The target is Gamma-butyrobetaine hydroxylase-like N-terminal domain-containing protein, from bacteria.

Target sequence: MQQVYWPTELRLSADKRTLAVAFDDGARYSLDAEYLRVMSPSAEVKGHAPDQKKTVAGKKSVMILAVDPVGNYAVRLQFDDMHDTGLYTWDLLRDLGARRDRHWGEYLEELAAKGLSR

Starting binder sequence: SRLERNVVTYLYRIVLEARSKEEIIERVREFVEELRREAERDPGYELAVRRVEELLRKLESSPYFEDVGPEGILELIDRTFGLTFPVPIIYEE

Predicted starting complex, target first:
């Protein structure tokens, strides 16, 4: 059975720009709203096929307005730019936390390659 | 229990990754066999084996399985295990 992790707490900061996630192995991650927004797993961001993926830019000031449970396996994040279609599974939140520097670095390279800015 | 949480989380992964209902059934069958092997070494797995076997029977016997999407199967997992995983969601002021 592959290693799985279960969140013990999700905490949205007062300024609505940071989601803190704690897991049952003691790991804790602070995930900023911009990062979560540009990494959103929704079809609007990932597209319906791999070549339809959209590079999301201009979200430096986005806030998370709501963190809504979906079953026992995910949360839906509602952002103040009206994006509310991303389901963040526990596996995804763990990956985004544990590999933040890699994901963020790849995102910044993608922006530069496309002549976009944050 | 932690074992039950781990089992349920892995079942969620099967459902969310699979491309078809047939793939879900196949992977759940494989998971039952894995759990049976663990139960030979650790009797603490016996309840998990029974729960996943119950899930598999429901998946195979439902006359409306084709009409039940992944979300319905996720709900079936929750009902079969009777688990509540309240994850505290705290909005700081």
């Amino acid at each position: 059975m592959q290693q799985v992790y279960w969140p013990t707490e999700l905490r949205l900061s007062a300024d609505k720009r940071t989601l803190a996630v704690a897991f049952d192995d003691g790991a804790r991650y602070s995930l900023d709203a911009e990062y979560l927004r540009v990494m959103s797993p929704s079809a609007e961001v990932k597209g319906h096929a791999p070549d339809q993926k959209k590079t999301v830019a201009g979200k430096k000031s986005v806030m998370i307005l709501a963190v809504d449970p979906v079953g026992n396996y995910a949360v839906r994040l509602q952002f103040d730019d009206m994006h509310d279609t991303g389901l963040y599974t526990w596996d995804l939140l763990r990956d985004l936390g544990a590999r933040r520097d890699r994901h963020w670095g790849e995102y910044l390279e993608e922006l530069a390659a496309k002549g976009l800015s944050r | 229990s932690r074992l039950e949480r781990n089992v349920v989380t892995y079942l969620y992964r099967i459902v969310l990754e699979a491309r078809s209902k047939e793939e879900i059934i196949e992977r759940v069958r494989e998971f039952v066999e894995e759990l049976r092997r663990e139960a030979e070494r650790d009797p603490g797995y016996e309840l998990a084996v029974r729960r996943v076997e119950e899930l598999l029977r429901k998946l195979e016997s439902s006359p409306y399985f084709e009409d039940v999407g992944p979300e319905g199967i996720l709900e079936l997992i929750d009902r079969t295990f009777g688990l509540t995983f309240p994850v505290p969601i705290i909005y700081e002021e």

Every structure and binding change described here is computed, and none is measured.

## Y91R

Mutating Y to R at position 91 is predicted to weaken binding greatly. In the incumbent, the starting design, this strand residue rests against target L12 and A66 and hydrogen-bonds to the backbone of V67. The variant has no reliable placement on the target, plausibly because a flexible, charged side chain cannot replace a ring on this nonpolar patch.

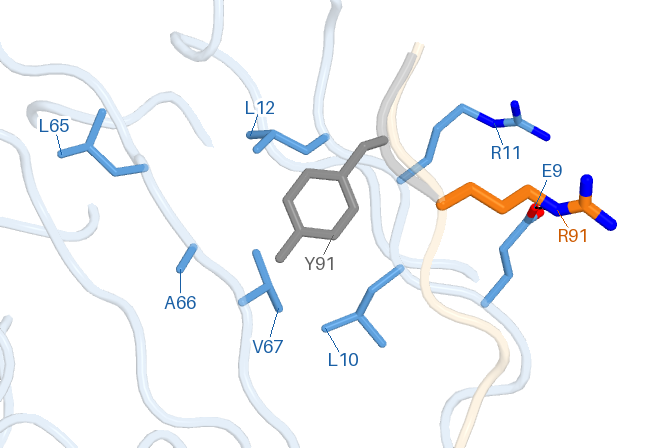
Y to R at binder position 91 near target L12, A66 and V67, with the old side chain gray, the new one orange and target residues blue. These views use one predicted model apiece and draw its polar contacts as dashes; only those that persist from model to model count as bonds in the text.

## I89M

With I to M at position 89, the variant is a much poorer predicted binder. The incumbent's isoleucine, on the same strand, sits against target V67 and P69, whereas the variant's binding mode is uncertain. Methionine is also hydrophobic, so the site may need isoleucine's branched shape.

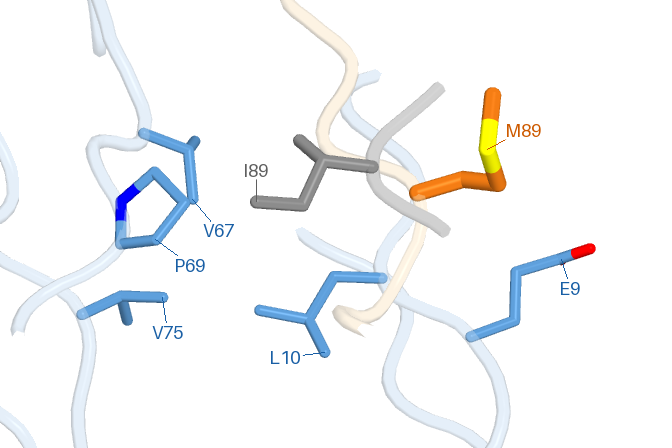
I to M at position 89 near target V67 and P69, with the variant overlaid on the incumbent's pose.

## E92L

Changing E to L at position 92 sharply reduces predicted binding. Just past the strand, binder E92 contacts target R11, S13 and A14, forms a salt bridge with R11 and pairs its backbone with L12. The variant cannot be placed with confidence. Leucine could in principle keep the backbone pairing, so losing the charge is the likelier cause.

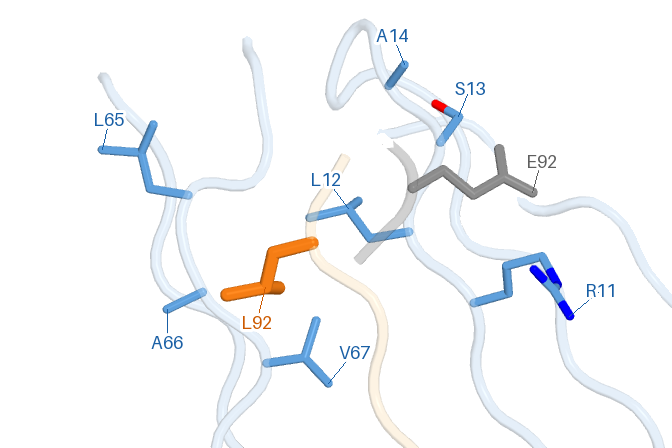
E to L at position 92 near target R11, L12, S13 and A14, with the variant superimposed on the incumbent's pose.

## V87P

The V to P mutation at position 87 underperforms badly in silico. This valine, in the loop leading into the strand, lies against target P7 and W90. No dependable complex emerges for the variant. The mutation makes three consecutive prolines, which may stiffen the loop in an unsuitable shape.

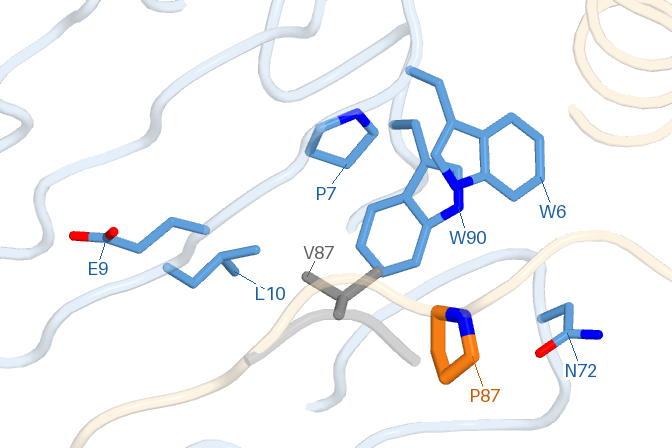
V to P at position 87 beside target P7 and W90.

## D78N

D to N at position 78 is predicted to be harmful. The aspartate, in the binder's fifth helix, only grazes target N72, yet removing its charge leaves the binding mode uncertain. So faint a contact does not explain the loss.

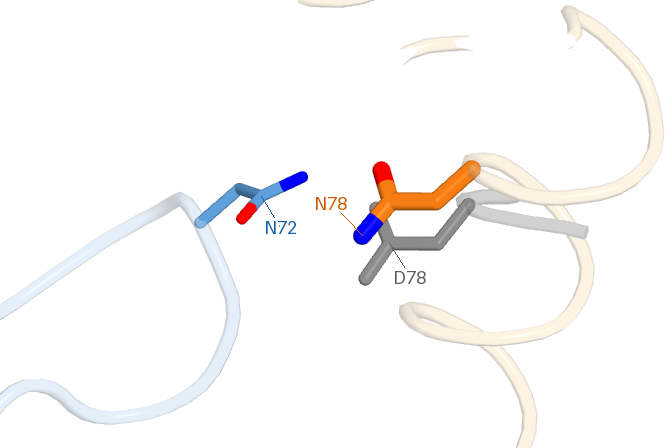
D to N at position 78 near target N72.

## I90F

Predicted binding is essentially unchanged by I to F at position 90, and the incumbent stays. Both strand residues lie against target E9 and R11 and form backbone hydrogen bonds with L10 and L12. Binder L16 also gains contact with target T89, to no evident benefit. Position 90 seems to work mainly through its backbone.

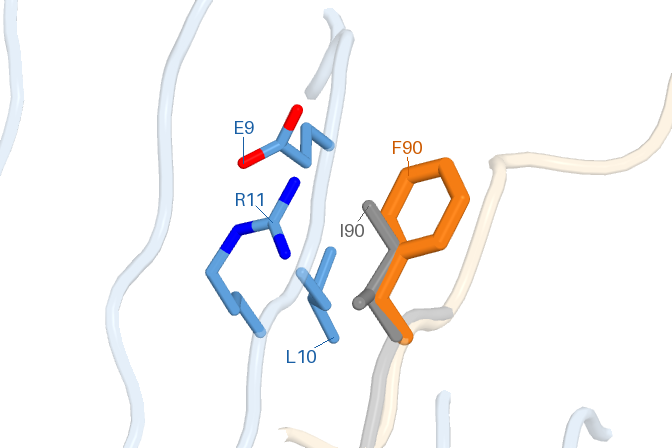
I to F at position 90 alongside target E9, L10 and R11.

## L83V

Replacing L with V at position 83 is predicted to strengthen binding, and this variant becomes the incumbent. In the loop after the fifth helix, leucine only brushes target N72, while valine packs against it. The shorter side chain may let the loop settle closer to the target.

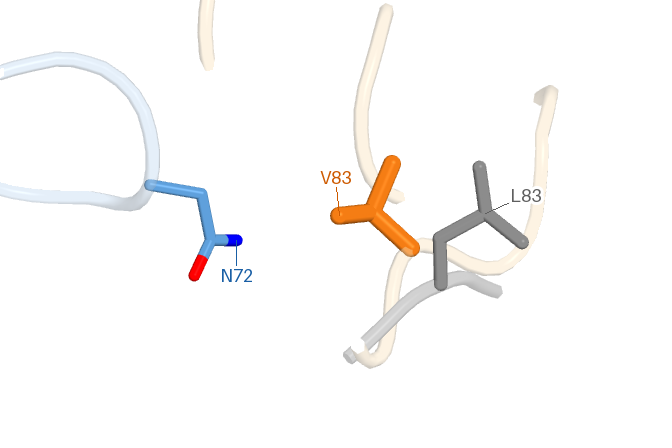
L to V at position 83 next to target N72.

## F31T

F to T at position 31 gives a poorer predicted binder. From the second helix, phenylalanine touches target M1, but threonine makes no consistent contact. Binder N6 also loses M1, and binder R13 loses a hydrogen bond to the backbone of target Q3. New contacts from binder V87 to target E9 and from binder E92 to target L12 do not compensate. The large nonpolar ring probably helps hold the target's N-terminus.

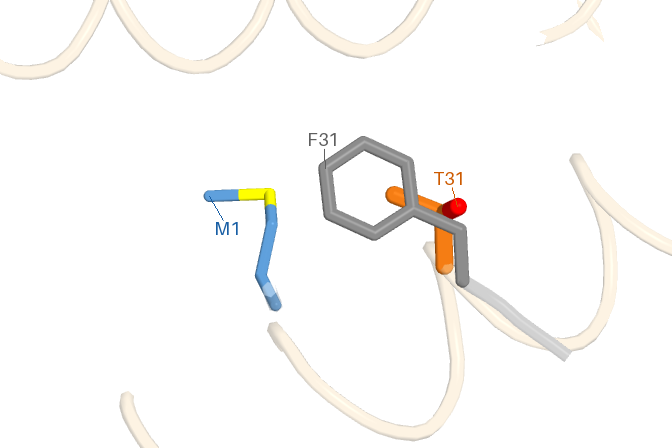
F to T at position 31 near target M1.

## F85V

The variant with F to V at position 85 underperforms in silico. The loop's phenylalanine leans on target W6, which valine scarcely reaches. The first helix also changes its contacts: binder Y10 leaves target M1, Q2 and V4, binder V8 meets target Y73, and binder Y12 gains target A74 and a hydrogen bond to the backbone of N72. The reduced cover over W6 is a plausible cause.

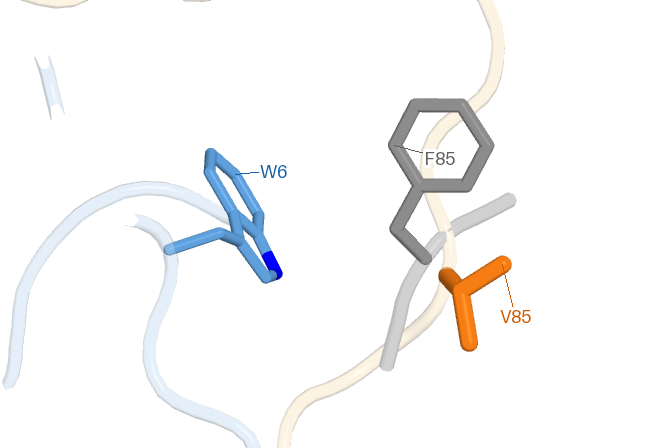
F to V at position 85 beside target W6.

## Y12W

Y to W at position 12 improves predicted binding and is carried forward with V83. Both rings, projecting from the first helix, contact target W6, N72 and Y73, and the larger indole may fill this aromatic site better. Binder R2 gains contact with target Q3, and binder R2 and N6 gain hydrogen bonds to the backbone of target V4. Binder Y10 again leaves target M1, Q2 and V4, which suggests those contacts are dispensable.

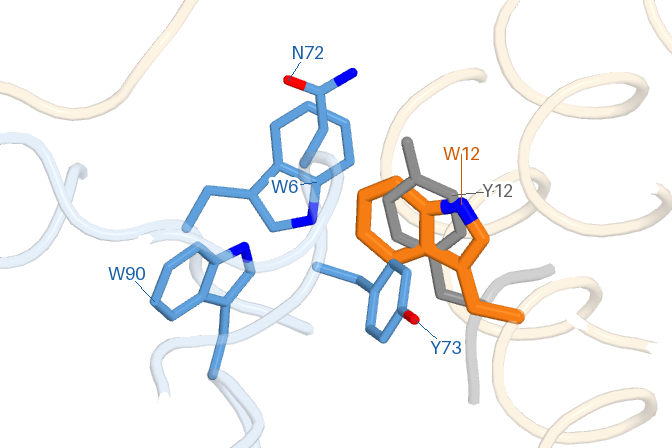
Y to W at position 12 among target W6, N72, Y73 and W90.

## I89V

Shortening I to V at position 89 is predicted to be very harmful. The incumbent's isoleucine contacts target V67 and P69, while the variant has no trustworthy pose. Valine keeps the branching but lacks a carbon, and methionine has similar bulk without the branch. Their shared outcome suggests that both size and shape matter.

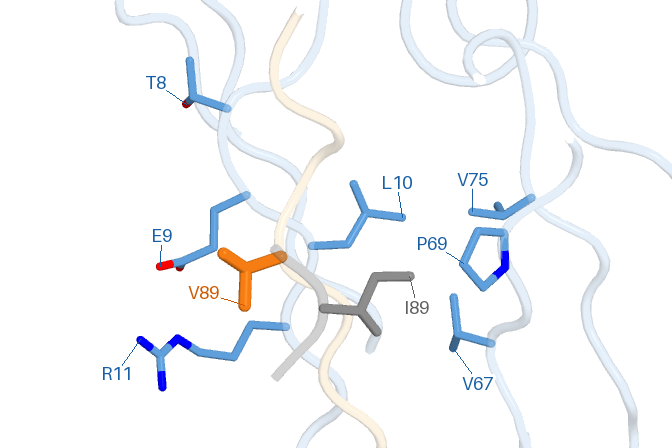
I to V at position 89 near target V67 and P69, with the variant laid over the incumbent's pose.

## P88R

With P to R at position 88, the variant strongly outperforms the incumbent in silico and replaces it, retaining W12 and V83. At the start of the strand, proline pairs its backbone with target L10. Arginine keeps that bond and adds a backbone hydrogen bond with target T8 and a salt bridge with E9. Binder W12 and F85 now reach target W90, and binder V83 forms a backbone hydrogen bond to target N72.

Arginine supplies both the backbone NH that proline lacks and a charge complementary to E9. Either could account for the gain, and this variant does not separate them.

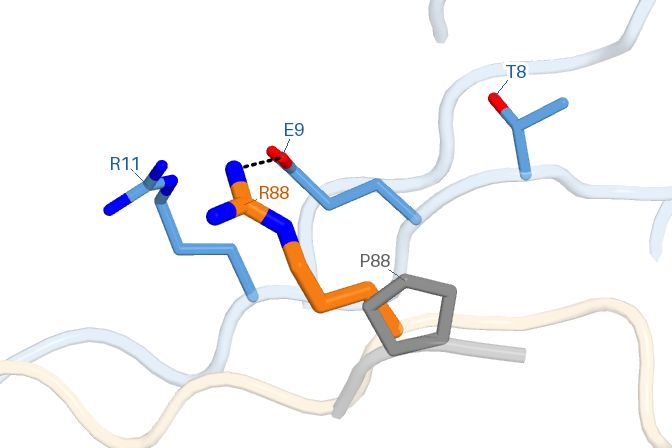
P to R at position 88 beside target T8, E9 and R11.

## I90E

I to E at position 90 is predicted to be harmless, and the incumbent is kept. Glutamate preserves the backbone bonds to target L10 and L12 and the contact with R11, but replaces packing on target E9 with a close approach of like charges. The neighboring positive R11 may offset that repulsion.

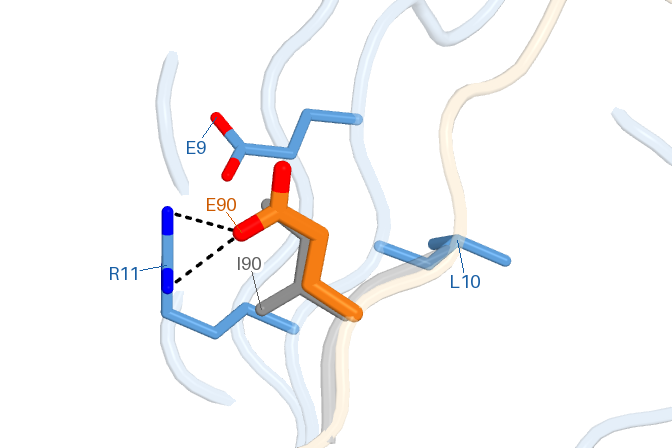
E in place of I at position 90, facing target E9, L10 and R11.

## I90V

Swapping I for V at position 90 leaves predicted binding about the same, so isoleucine remains. Valine keeps the contacts with target E9 and R11 and the pairing with L10 and L12, while binder N6 adds a hydrogen bond to the backbone of target Q2. Tolerance of aromatic, acidic and smaller side chains supports a mainly backbone role here.

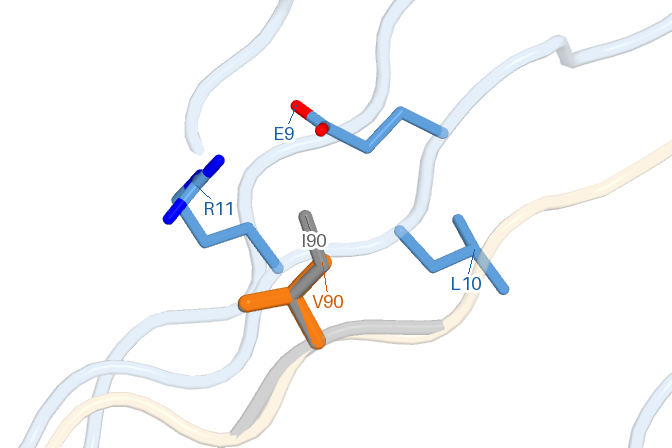
I to V at position 90 across from target E9, L10 and R11.

## R2S

R to S at position 2 makes little difference to predicted binding and is not adopted. At the start of the first helix, arginine touches target Q3 and Y5, hydrogen-bonds to the backbone of V4 and forms a salt bridge with D24. Serine offers only a hydrogen bond to Q3. Elsewhere, binder Y10 regains target M1 and binder E92 loses its packing on target L12. The arginine's contacts appear to add little, perhaps because binder R5 also pairs with target D24.

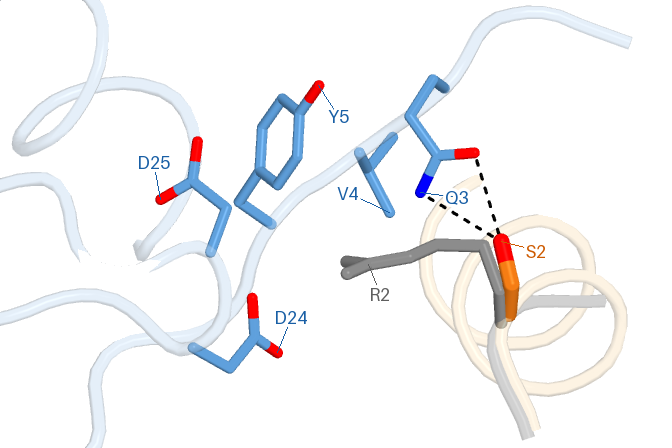
R to S at position 2 near target Q3, V4, Y5 and D24.

## E93K

Reversing the charge with E to K at position 93 is neutral in silico, and the incumbent stands. Either terminal residue only skims target A14, which probably explains the indifference.

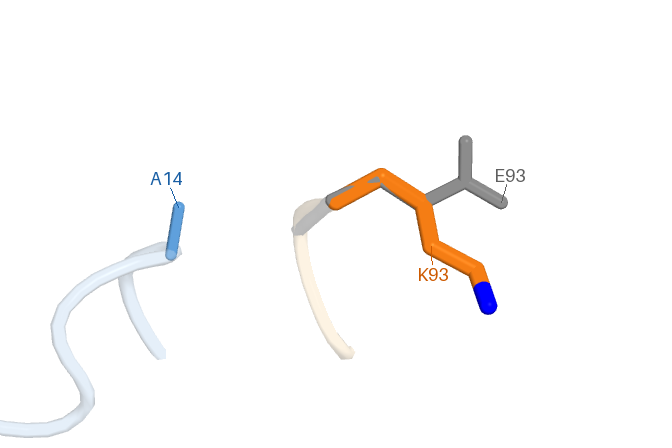
E to K at position 93 near target A14.

## What the target wants

The best design combines Y to W at position 12, L to V at position 83 and P to R at position 88. It is a far better predicted binder than the start, with a confidently modelled interface.

Final binder sequence: SRLERNVVTYLWRIVLEARSKEEIIERVREFVEELRREAERDPGYELAVRRVEELLRKLESSPYFEDVGPEGILELIDRTFGVTFPVRIIYEE

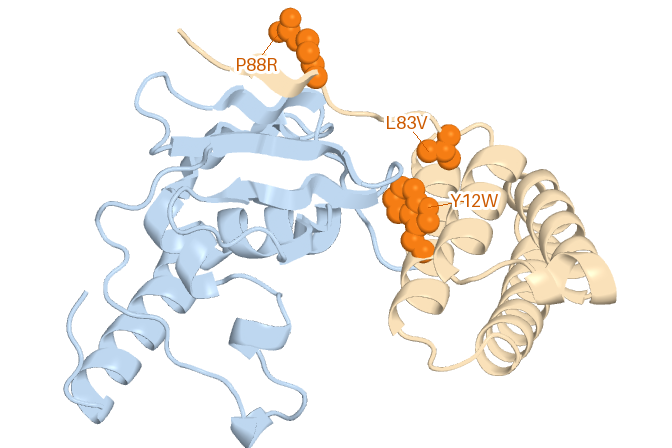
The final complex, with the target pale blue, the binder pale orange and the side chains that differ from the start as orange spheres.

The predictions favor a binder strand paired with the target's backbone at T8, L10 and L12. Along it, they favor arginine at 88 opposite target E9, isoleucine at 89 against V67 and P69, and tyrosine at 91 over L12 and A66, followed by glutamate at 92 beside R11.

Beyond the strand, they favor large aromatics at binder positions 12 and 85, around target W6, N72 and W90, and at 31 against target M1. Valine suits position 83 beside target N72 and position 87 against target P7 and W90. Binder positions 2, 90 and 93 tolerate the substitutions tried and look like the safest places to vary.

The predictions argue against proline at 87 or 88, even conservative replacements at 89, arginine at 91, removing the acid at 78 or 92, and shrinking the phenylalanines at 31 and 85.